# Substitutions in a nanobody against an NTF2 domain-containing protein

The target was an NTF2 domain-containing protein from Mesangiospermae: MDPDQVAKAFVEHYYTTFDANRTGLANLYQEGSMLTFEGQKIQGSQSIVAKLTSLPFAQCQHSITTVDCQPSGPAGGMLVFVSGNLQLAGEQHALKFSQMFHLMPTPSGSFYVLNDIFRLNYA

The starting nanobody, numbered sequentially along its chain, was: EVQLVESGGGLVQPGGSLRLSCAASGFDIILYSMSWVRQAPGKGLEWIGRIGLFEPPDYNPSLKSLVTISRDNSKNTLYLQMNSLRAEDTATYYCARSEVGSYEFDYWGQGTTVTVSS

The predicted pose of the binder on its target:
């Protein structure tokens, strides 16, 4: 199994779903999942999706610049680090962002997001 | 070469349980959508369910309480656990591959036969 291929598939799925219909991300998070969004910590799938759907993004598009990936230990986890640009409708300039996902396997053989950290890059 | 080989079929008593395996070669199952499909004698194909990289397994509602789909990505193997088997579950069971987001199967196994009889 090639971790880089899995990471690229995840990143494509995540941001395509985010930009098209954020409620479709619900199955990616579980009760134990945590999102830190610009420093705000949010626990659990329902609260995480509620946060993402409440963002003032009438329309947005993520453009991915880099994806890095590492195995996160012996339990089959995977760290995915993303950098790119976020274009909001009505804004002249895209916002730069970084995002880290910690993917963990499920008992059925799928993956979910255990940890998610999002940061806008102002410099 | 892409190949899918089902195994684990056989004769089982009503009320029994059975686990079927689908060994994949020539591709990495983690990158695809994998399904189980069955065909009872003289009947059409019946989709059982599928598993994808990022979602829990999705099942035919009429079979959801009777089956569990999983995969072991390190062994490149798809599984179907069947419980409380009935005579009407007698069928040939196939595994099938599709691209993520597609319902069109591009490769099938040859099937393994399950017979539920006293």
């Amino acid at each position: 199994m090639d971790p880089d291929q899995v990471a690229k598939a995840f990143v494509e799925h995540y941001y395509t779903t985010f930009d098209a219909n954020r409620t479709g991300l619900a199955n990616l998070y579980q009760e134990g999942s945590m999102l830190t969004f610009e420093g705000q910590k949010i626990q659990g799938s329902q609260s995480i999706v509620a946060k993402l759907t409440s963002l003032p993004f009438a329309q947005c598009q993520h453009s991915i610049t880099t994806v890095d990936c590492q195995p996160s230990g012996p339990a089959g986890g995977m760290l995915v680090f993303v950098s790119g640009n976020l274009q909001l409708a009505g804004e002249q300039h895209a916002l730069k962002f970084s995002q880290m996902f910690h993917l963990m396997p499920t008992p059925s053989g799928s993956f979910y997001v255990l940890n998610d950290i999002f940061r806008l890059n102002y410099a | 070469e892409v190949q899918l080989v089902e195994s684990g079929g056989g004769l089982v008593q009503p009320g029994g349980s059975l686990r079927l395996s689908c060994a994949a070669s020539g591709f990495d199952i983690i990158l695809y959508s994998m399904s189980w499909v069955r065909q009872a004698p003289g009947k059409g194909l019946e989709w059982i369910g599928r598993i994808g990289l990022f979602e829990p397994p999705d099942y035919n509602p009429s079979l959801k309480s009777l089956v569990t789909i999983s995969r072991d990505n390190s062994k490149n193997t798809l599984y179907l656990q069947m419980n409380s088997l009935r005579a009407e579950d007698t069928a040939t069971y196939y595994c099938a591959r599709s691209e993520v987001g597609s319902y069109e199967f591009d490769y099938w196994g040859q099937g393994t036969t399950v017979t539920v009889s006293s």

Every structure and outcome here came from computing and comparing predicted complexes, and none was measured.

## I to S at position 30, P to T at position 57

In the starting binder, the first parent, I30 of CDR1 touched target M1, V6 and F111, while P57 of CDR2 rested on target S108. The prediction was that serine and threonine in their places weakened binding. No reliable pose emerged, so neither substitution could be blamed.

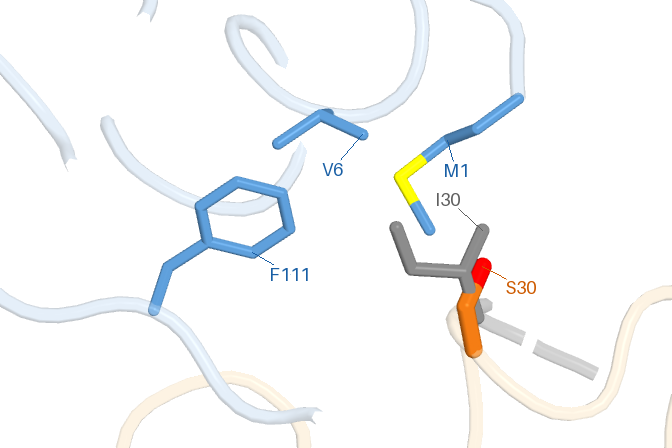
I to S at position 30, with the old side chain gray, the new one orange, and target M1, V6 and F111 blue. These views use one predicted model apiece and draw its polar contacts as dashes; only those that persist from model to model count as bonds in the text.

## L to K at position 53, F to Y at position 54

In CDR2, binder L53 met target F111 through its side chain and a backbone hydrogen bond, and binder F54 lay against the target's helical A9, F10, H13 and L28. Modeling suggested that lysine and tyrosine together greatly loosened binding. The variant could not be placed with confidence. An added charge and hydroxyl may have suited this largely nonpolar surface poorly.

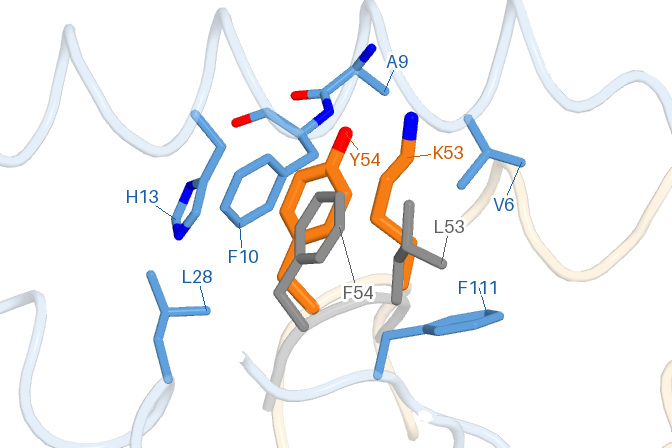
L to K at position 53 and F to Y at position 54, overlaid on the parent's pose, with target V6, A9, F10, H13, L28 and F111.

## I to Q at position 30

This variant changed only binder I30, the neighbor of target M1, V6 and F111. The result for predicted binding was a loss relative to the parent. Its pose was uncertain, but glutamine's polar amide was plausibly a poor match for those hydrophobic residues.

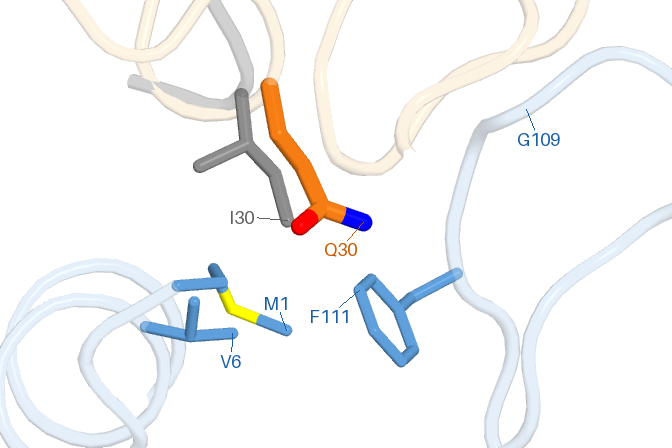
I to Q at position 30, with target M1, V6, G109 and F111.

## L to G at position 31

Binder L31, in CDR1, leaned on target Q5 and V6. The glycine variant was predicted to bind better, and it became the parent.

G31 made no lasting contact, but binder D28 gained a hydrogen bond to target Q5, and binder F54 reached target V6. Binder I30 lost target F111, and framework R71 lost its hydrogen bond to target G109. Removing leucine may have let the loop settle more comfortably.

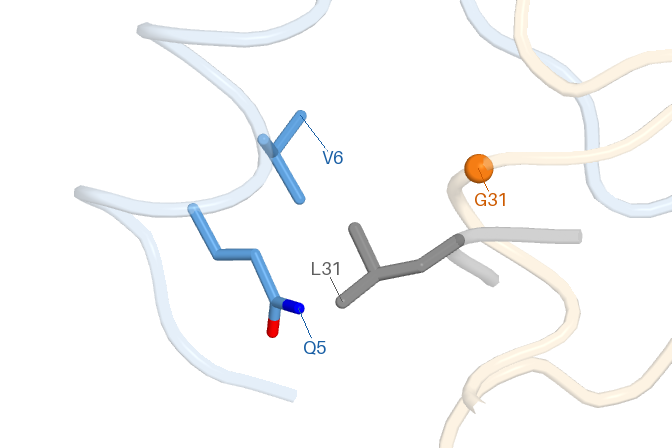
L to G at position 31, with target Q5 and V6.

## I to G at position 30, D to E at position 58

Binder I30 now only grazed target M1, Q5 and V6, and D58 in CDR2 had no regular target partner. With glycine and glutamate, computed affinity fell sharply.

G30 brushed target V6 and F111, while E58 stayed unengaged. Binder D28 traded target Q5 for M1 and D2, and binder L53 lost its packing against target F111. Isoleucine may have helped position the loops, though its effect was not isolated.

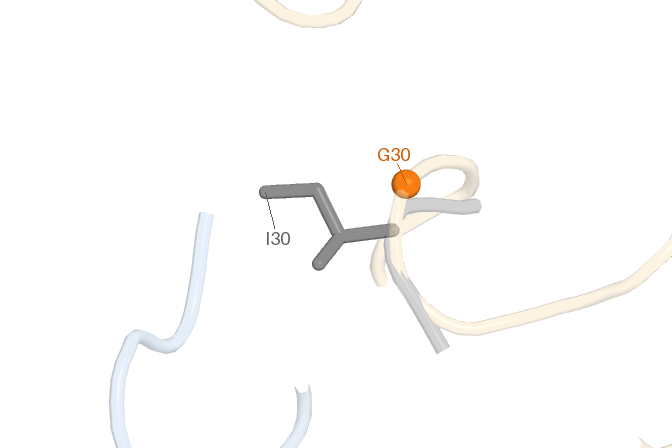
I to G at position 30, with the parent overlaid on the new pose and no target residue near enough to draw.

## I to N at position 51, L to P at position 53

In CDR2, binder I51 touched target S108, and binder L53 lay against target F111. The prediction was that asparagine and proline greatly strengthened binding, and both were carried forward.

N51 hydrogen-bonded to the backbone of target S108. P53 kept the backbone bond to target F111 but gave up packing against it, a contact binder I30 regained. Proline's ring restricts the backbone and may have held CDR2 in a shape matching the target's strand, although this pair alone could not divide the credit.

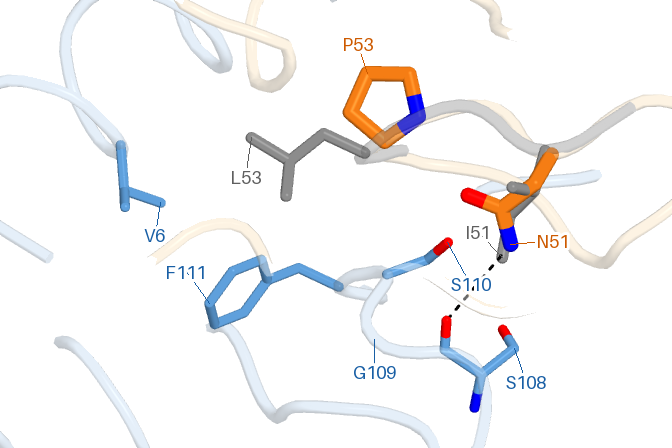
I to N at position 51 and L to P at position 53, with target V6, S108, G109, S110 and F111.

## P to N at position 56

Binder P56, in CDR2, rested against target N27. The modeled complex suggested that asparagine loosened binding.

N56 found no stable partner, and the pose shifted. CDR1 gained contacts with target M1 and Q5, while CDR2 lost hydrogen bonds to target S108, S110 and F111. This proline probably supported the shape of the surrounding loop.

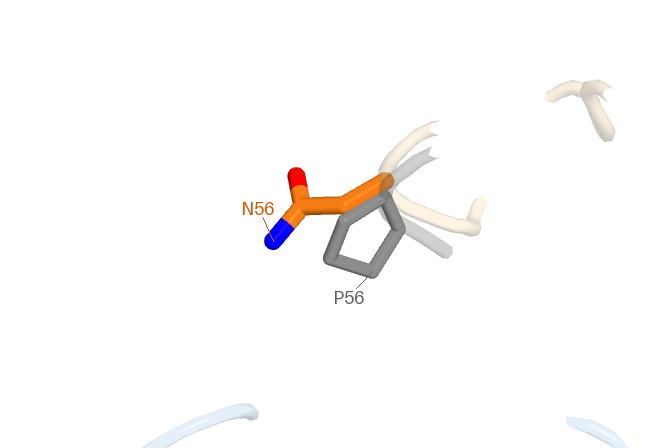
P to N at position 56, with the parent overlaid on the new pose and no target residue near enough to draw.

## N to I at position 51, E to D at position 55

Binder N51 bonded to target S108, while E55 of CDR2 touched target N27 and bonded through its backbone to target S110. For isoleucine with aspartate, the result was a large loss in predicted binding.

I51 touched S108 without the hydrogen bond. D55 kept its backbone bond but lost N27, perhaps because aspartate is a carbon shorter. Either substitution could have contributed.

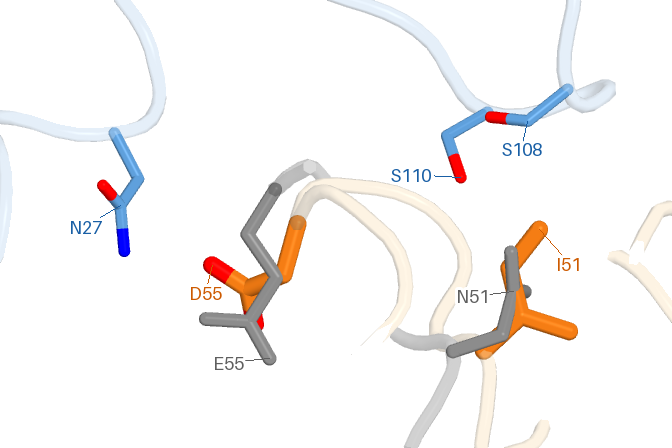
N to I at position 51 and E to D at position 55, with target N27, S108 and S110.

## N to I at position 51, V to Y at position 100

Binder N51, the partner of target S108, was changed along with V100 of CDR3, which skimmed target H13. This variant was predicted to bind far worse.

Y100 gained packing and a hydrogen bond with H13, whereas I51 lost the bond to S108 and framework N73 left target M1. The contacts did not readily explain so large a drop.

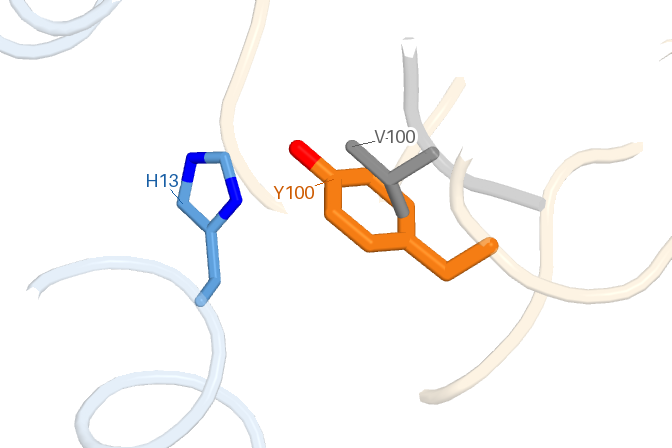
V to Y at position 100, with target H13.

## P to I at position 53

Binder P53 shared a backbone hydrogen bond with target F111. With isoleucine, expected affinity fell steeply.

I53 kept that bond and added packing against F111, while binder I30 moved from target F111 to M1. Like leucine earlier, isoleucine offered more contact in a poorer design, suggesting that proline's value lay in shaping the loop.

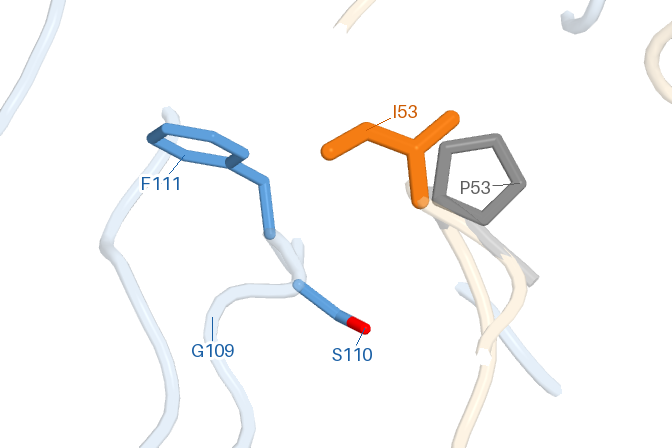
P to I at position 53, with target G109, S110 and F111.

## G to H at position 31, F to W at position 54

Binder G31 had no consistent contact, and binder F54 sat among target A9, F10, H13, L28 and F111. The prediction was that histidine and tryptophan strengthened binding, making this variant the parent.

H31 touched target A9, and W54 added target V6 to phenylalanine's contacts. Binder E55 gained a hydrogen bond to target N27, while binder I30 lost target F111. The larger indole ring may have filled the hydrophobic patch better, but neither substitution was tested alone.

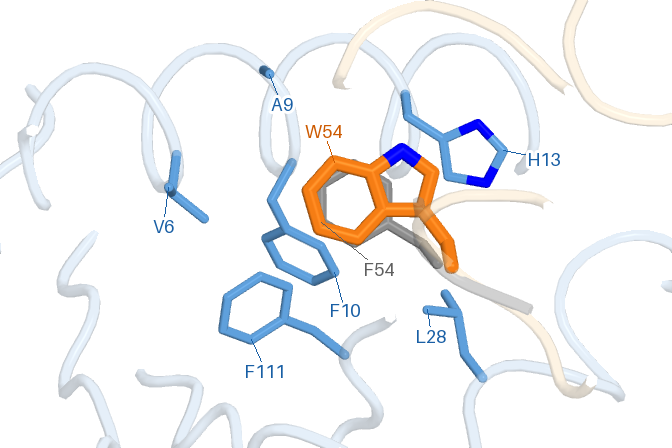
F to W at position 54, with target V6, A9, F10, H13, L28 and F111.

## N to L at position 51

Binder N51 hydrogen-bonded to the backbone of target S108. The modeled complex suggested that leucine left binding about the same, and the parent kept asparagine.

L51 rested against S108 instead, and binder E55 lost its hydrogen bond to target N27. Neither bond therefore seemed essential. The earlier losses involving I51 may have reflected isoleucine's branching near the backbone, or the accompanying substitutions.

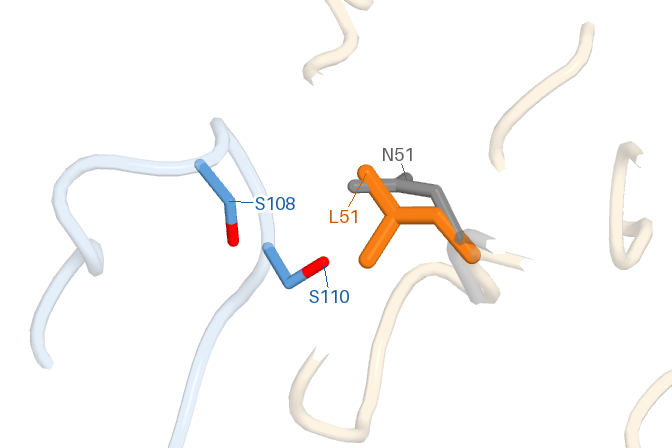
N to L at position 51, with target S108 and S110.

## I to P at position 30, P to V at position 56

Binder I30 contacted target M1 and A9, and binder P56 contacted target N27. The result of substituting both was a large loss in computed binding. No trustworthy pose was found. Adding a proline to one loop and removing one from another may have distorted either.

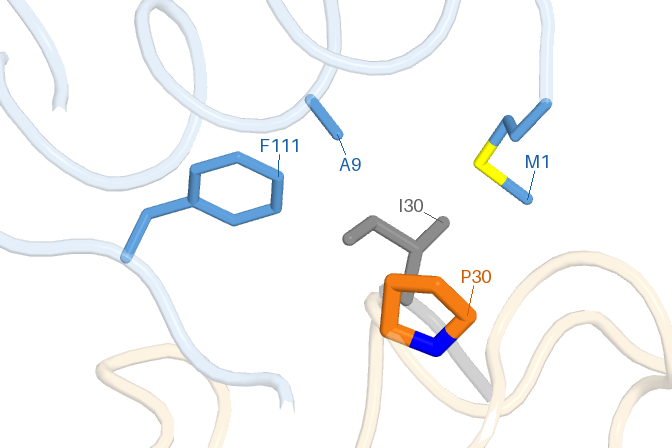
I to P at position 30, overlaid on the parent's pose, with target M1, A9 and F111.

## G to N at position 52, P to G at position 57

In CDR2, the backbone of binder G52 bonded to target S110, and binder P57 touched target S108. The doubly substituted variant was expected to bind worse.

N52 kept the bond, but G57 lost contact, and binder E55 lost its backbone bond to target S110. Moving glycine's flexibility along the loop may have disturbed its alignment.

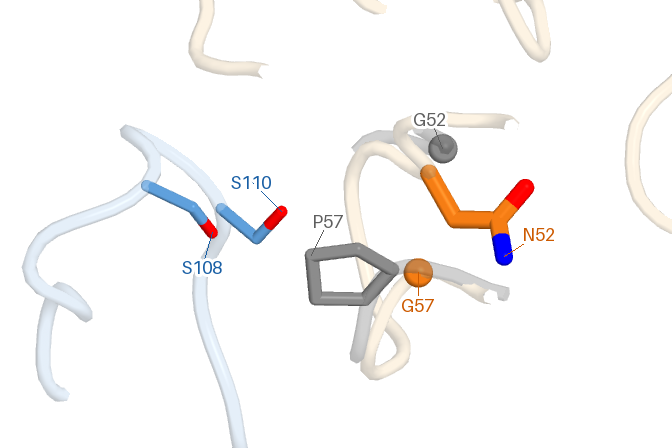
G to N at position 52 and P to G at position 57, with target S108 and S110.

## I to V at position 30

Binder I30 reached both target M1 and A9. With valine, predicted affinity fell.

V30 retained only A9, and framework N73 lost its hydrogen bond to target G109. Valine is also hydrophobic but a carbon smaller, so reach apparently mattered too.

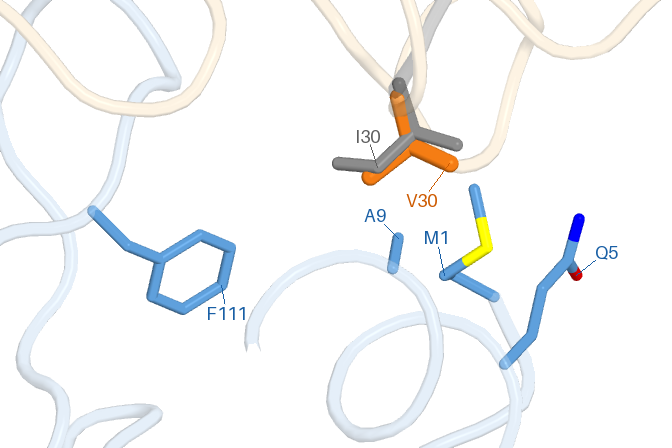
I to V at position 30, with target M1, Q5, A9 and F111.

## E to Y at position 55, V to W at position 100

Binder E55 hydrogen-bonded to target N27 and S110, and binder V100 now lay against target H13. The prediction was that aromatic rings at both positions greatly weakened binding.

Y55 lost the bond to N27 but kept the other contacts, and W100 still touched H13. Since that bond had seemed dispensable, excess bulk was a possible cause, though the contacts did not establish it.

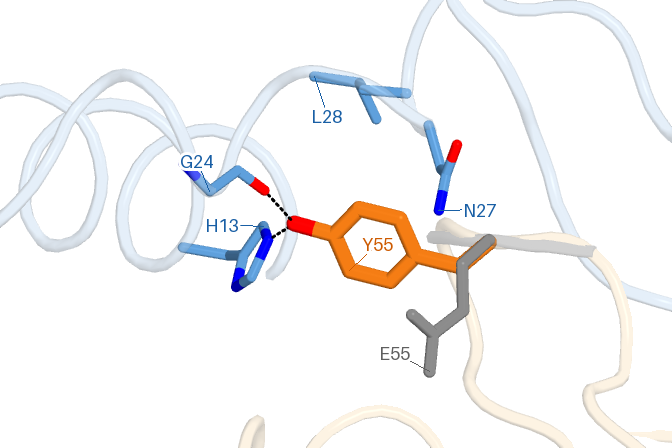
E to Y at position 55, with target H13, G24, N27 and L28.

## H to L at position 31, W to F at position 54

Binder H31 touched target A9, and binder W54 covered the target's hydrophobic patch. When both reverted to their starting residues, the result was a large loss in predicted binding.

F54 reached the same residues as tryptophan, but L31 only grazed target Q5 and A9. Binder I30 lost target A9, and framework S74 lost target M1. A smaller ring may have compounded leucine's previously seen disadvantage.

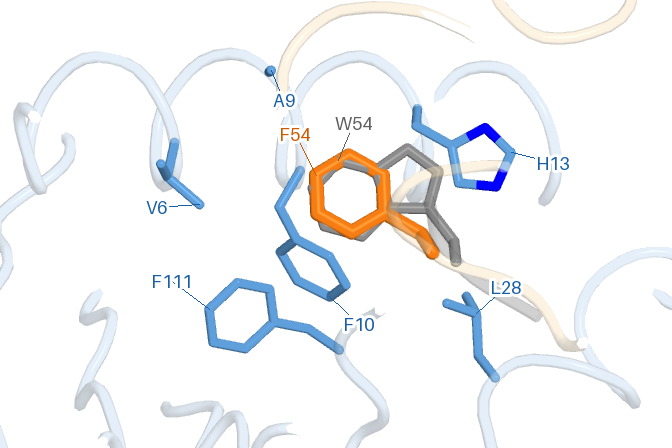
W to F at position 54, with target V6, A9, F10, H13, L28 and F111.

## W to S at position 54, E to Y at position 55

Binder W54 contacted target V6, A9, F10, H13, L28 and F111, while binder E55 engaged target N27 and S110. Modeling suggested that serine with tyrosine greatly loosened binding. The pose was unresolved, but small, polar serine probably could not cover the surface tryptophan had buried.

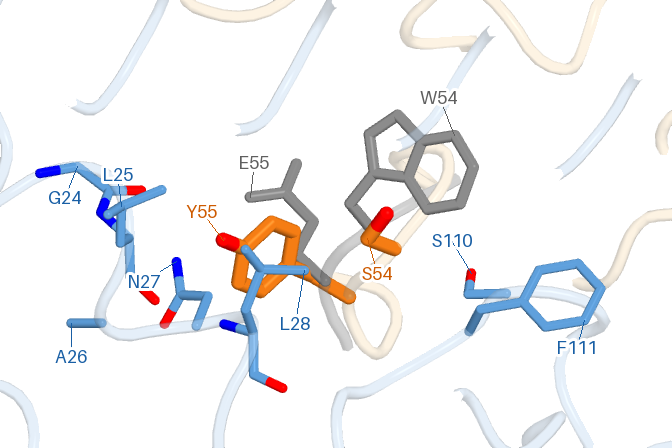
W to S at position 54 and E to Y at position 55, overlaid on the parent's pose, with target G24, L25, A26, N27, L28, S110 and F111.

## The final design and what the target favored

The best design carried L to H at position 31, I to N at position 51, L to P at position 53 and F to W at position 54. It had a confidently modeled interface and was predicted to bind far better than the start.

Its sequence was: EVQLVESGGGLVQPGGSLRLSCAASGFDIIHYSMSWVRQAPGKGLEWIGRNGPWEPPDYNPSLKSLVTISRDNSKNTLYLQMNSLRAEDTATYYCARSEVGSYEFDYWGQGTTVTVSS

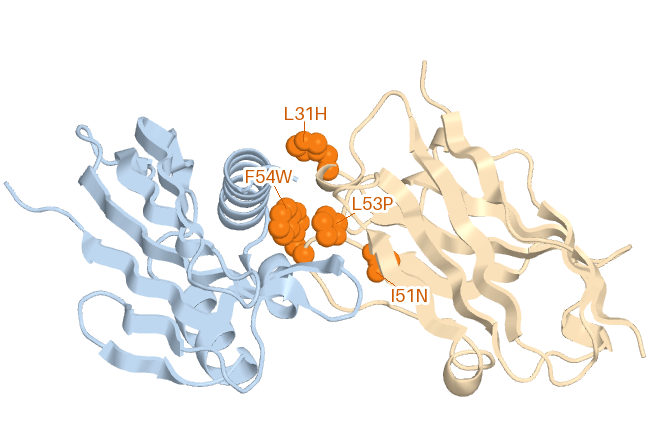
The final complex, with the target pale blue, the binder pale orange, and side chains that differ from the start as orange spheres.

The predictions favored an interface built around CDR2. A large aromatic at binder position 54 covered the target's helical patch and F111, with tryptophan doing best when paired with binder H31. Prolines at binder positions 53 and 56 appeared to align the loop for backbone hydrogen bonds with target S110 and F111. Binder G52, E55 and P57 were worth keeping, though each was changed only alongside another substitution, and position 51 accepted asparagine or leucine beside target S108.

Outside CDR2, the predictions favored isoleucine at binder position 30 and retained valine at 100, while framework S70, R71, N73 and S74 supplied contacts around target S108, G109 and M1. They argued against smaller or polar residues at binder position 30, leucine at 31 and replacing P53 or P56. Less certainly, because the evidence came from pairs, they disfavored isoleucine at 51, serine at 54 and bulky aromatics at 55 or 100.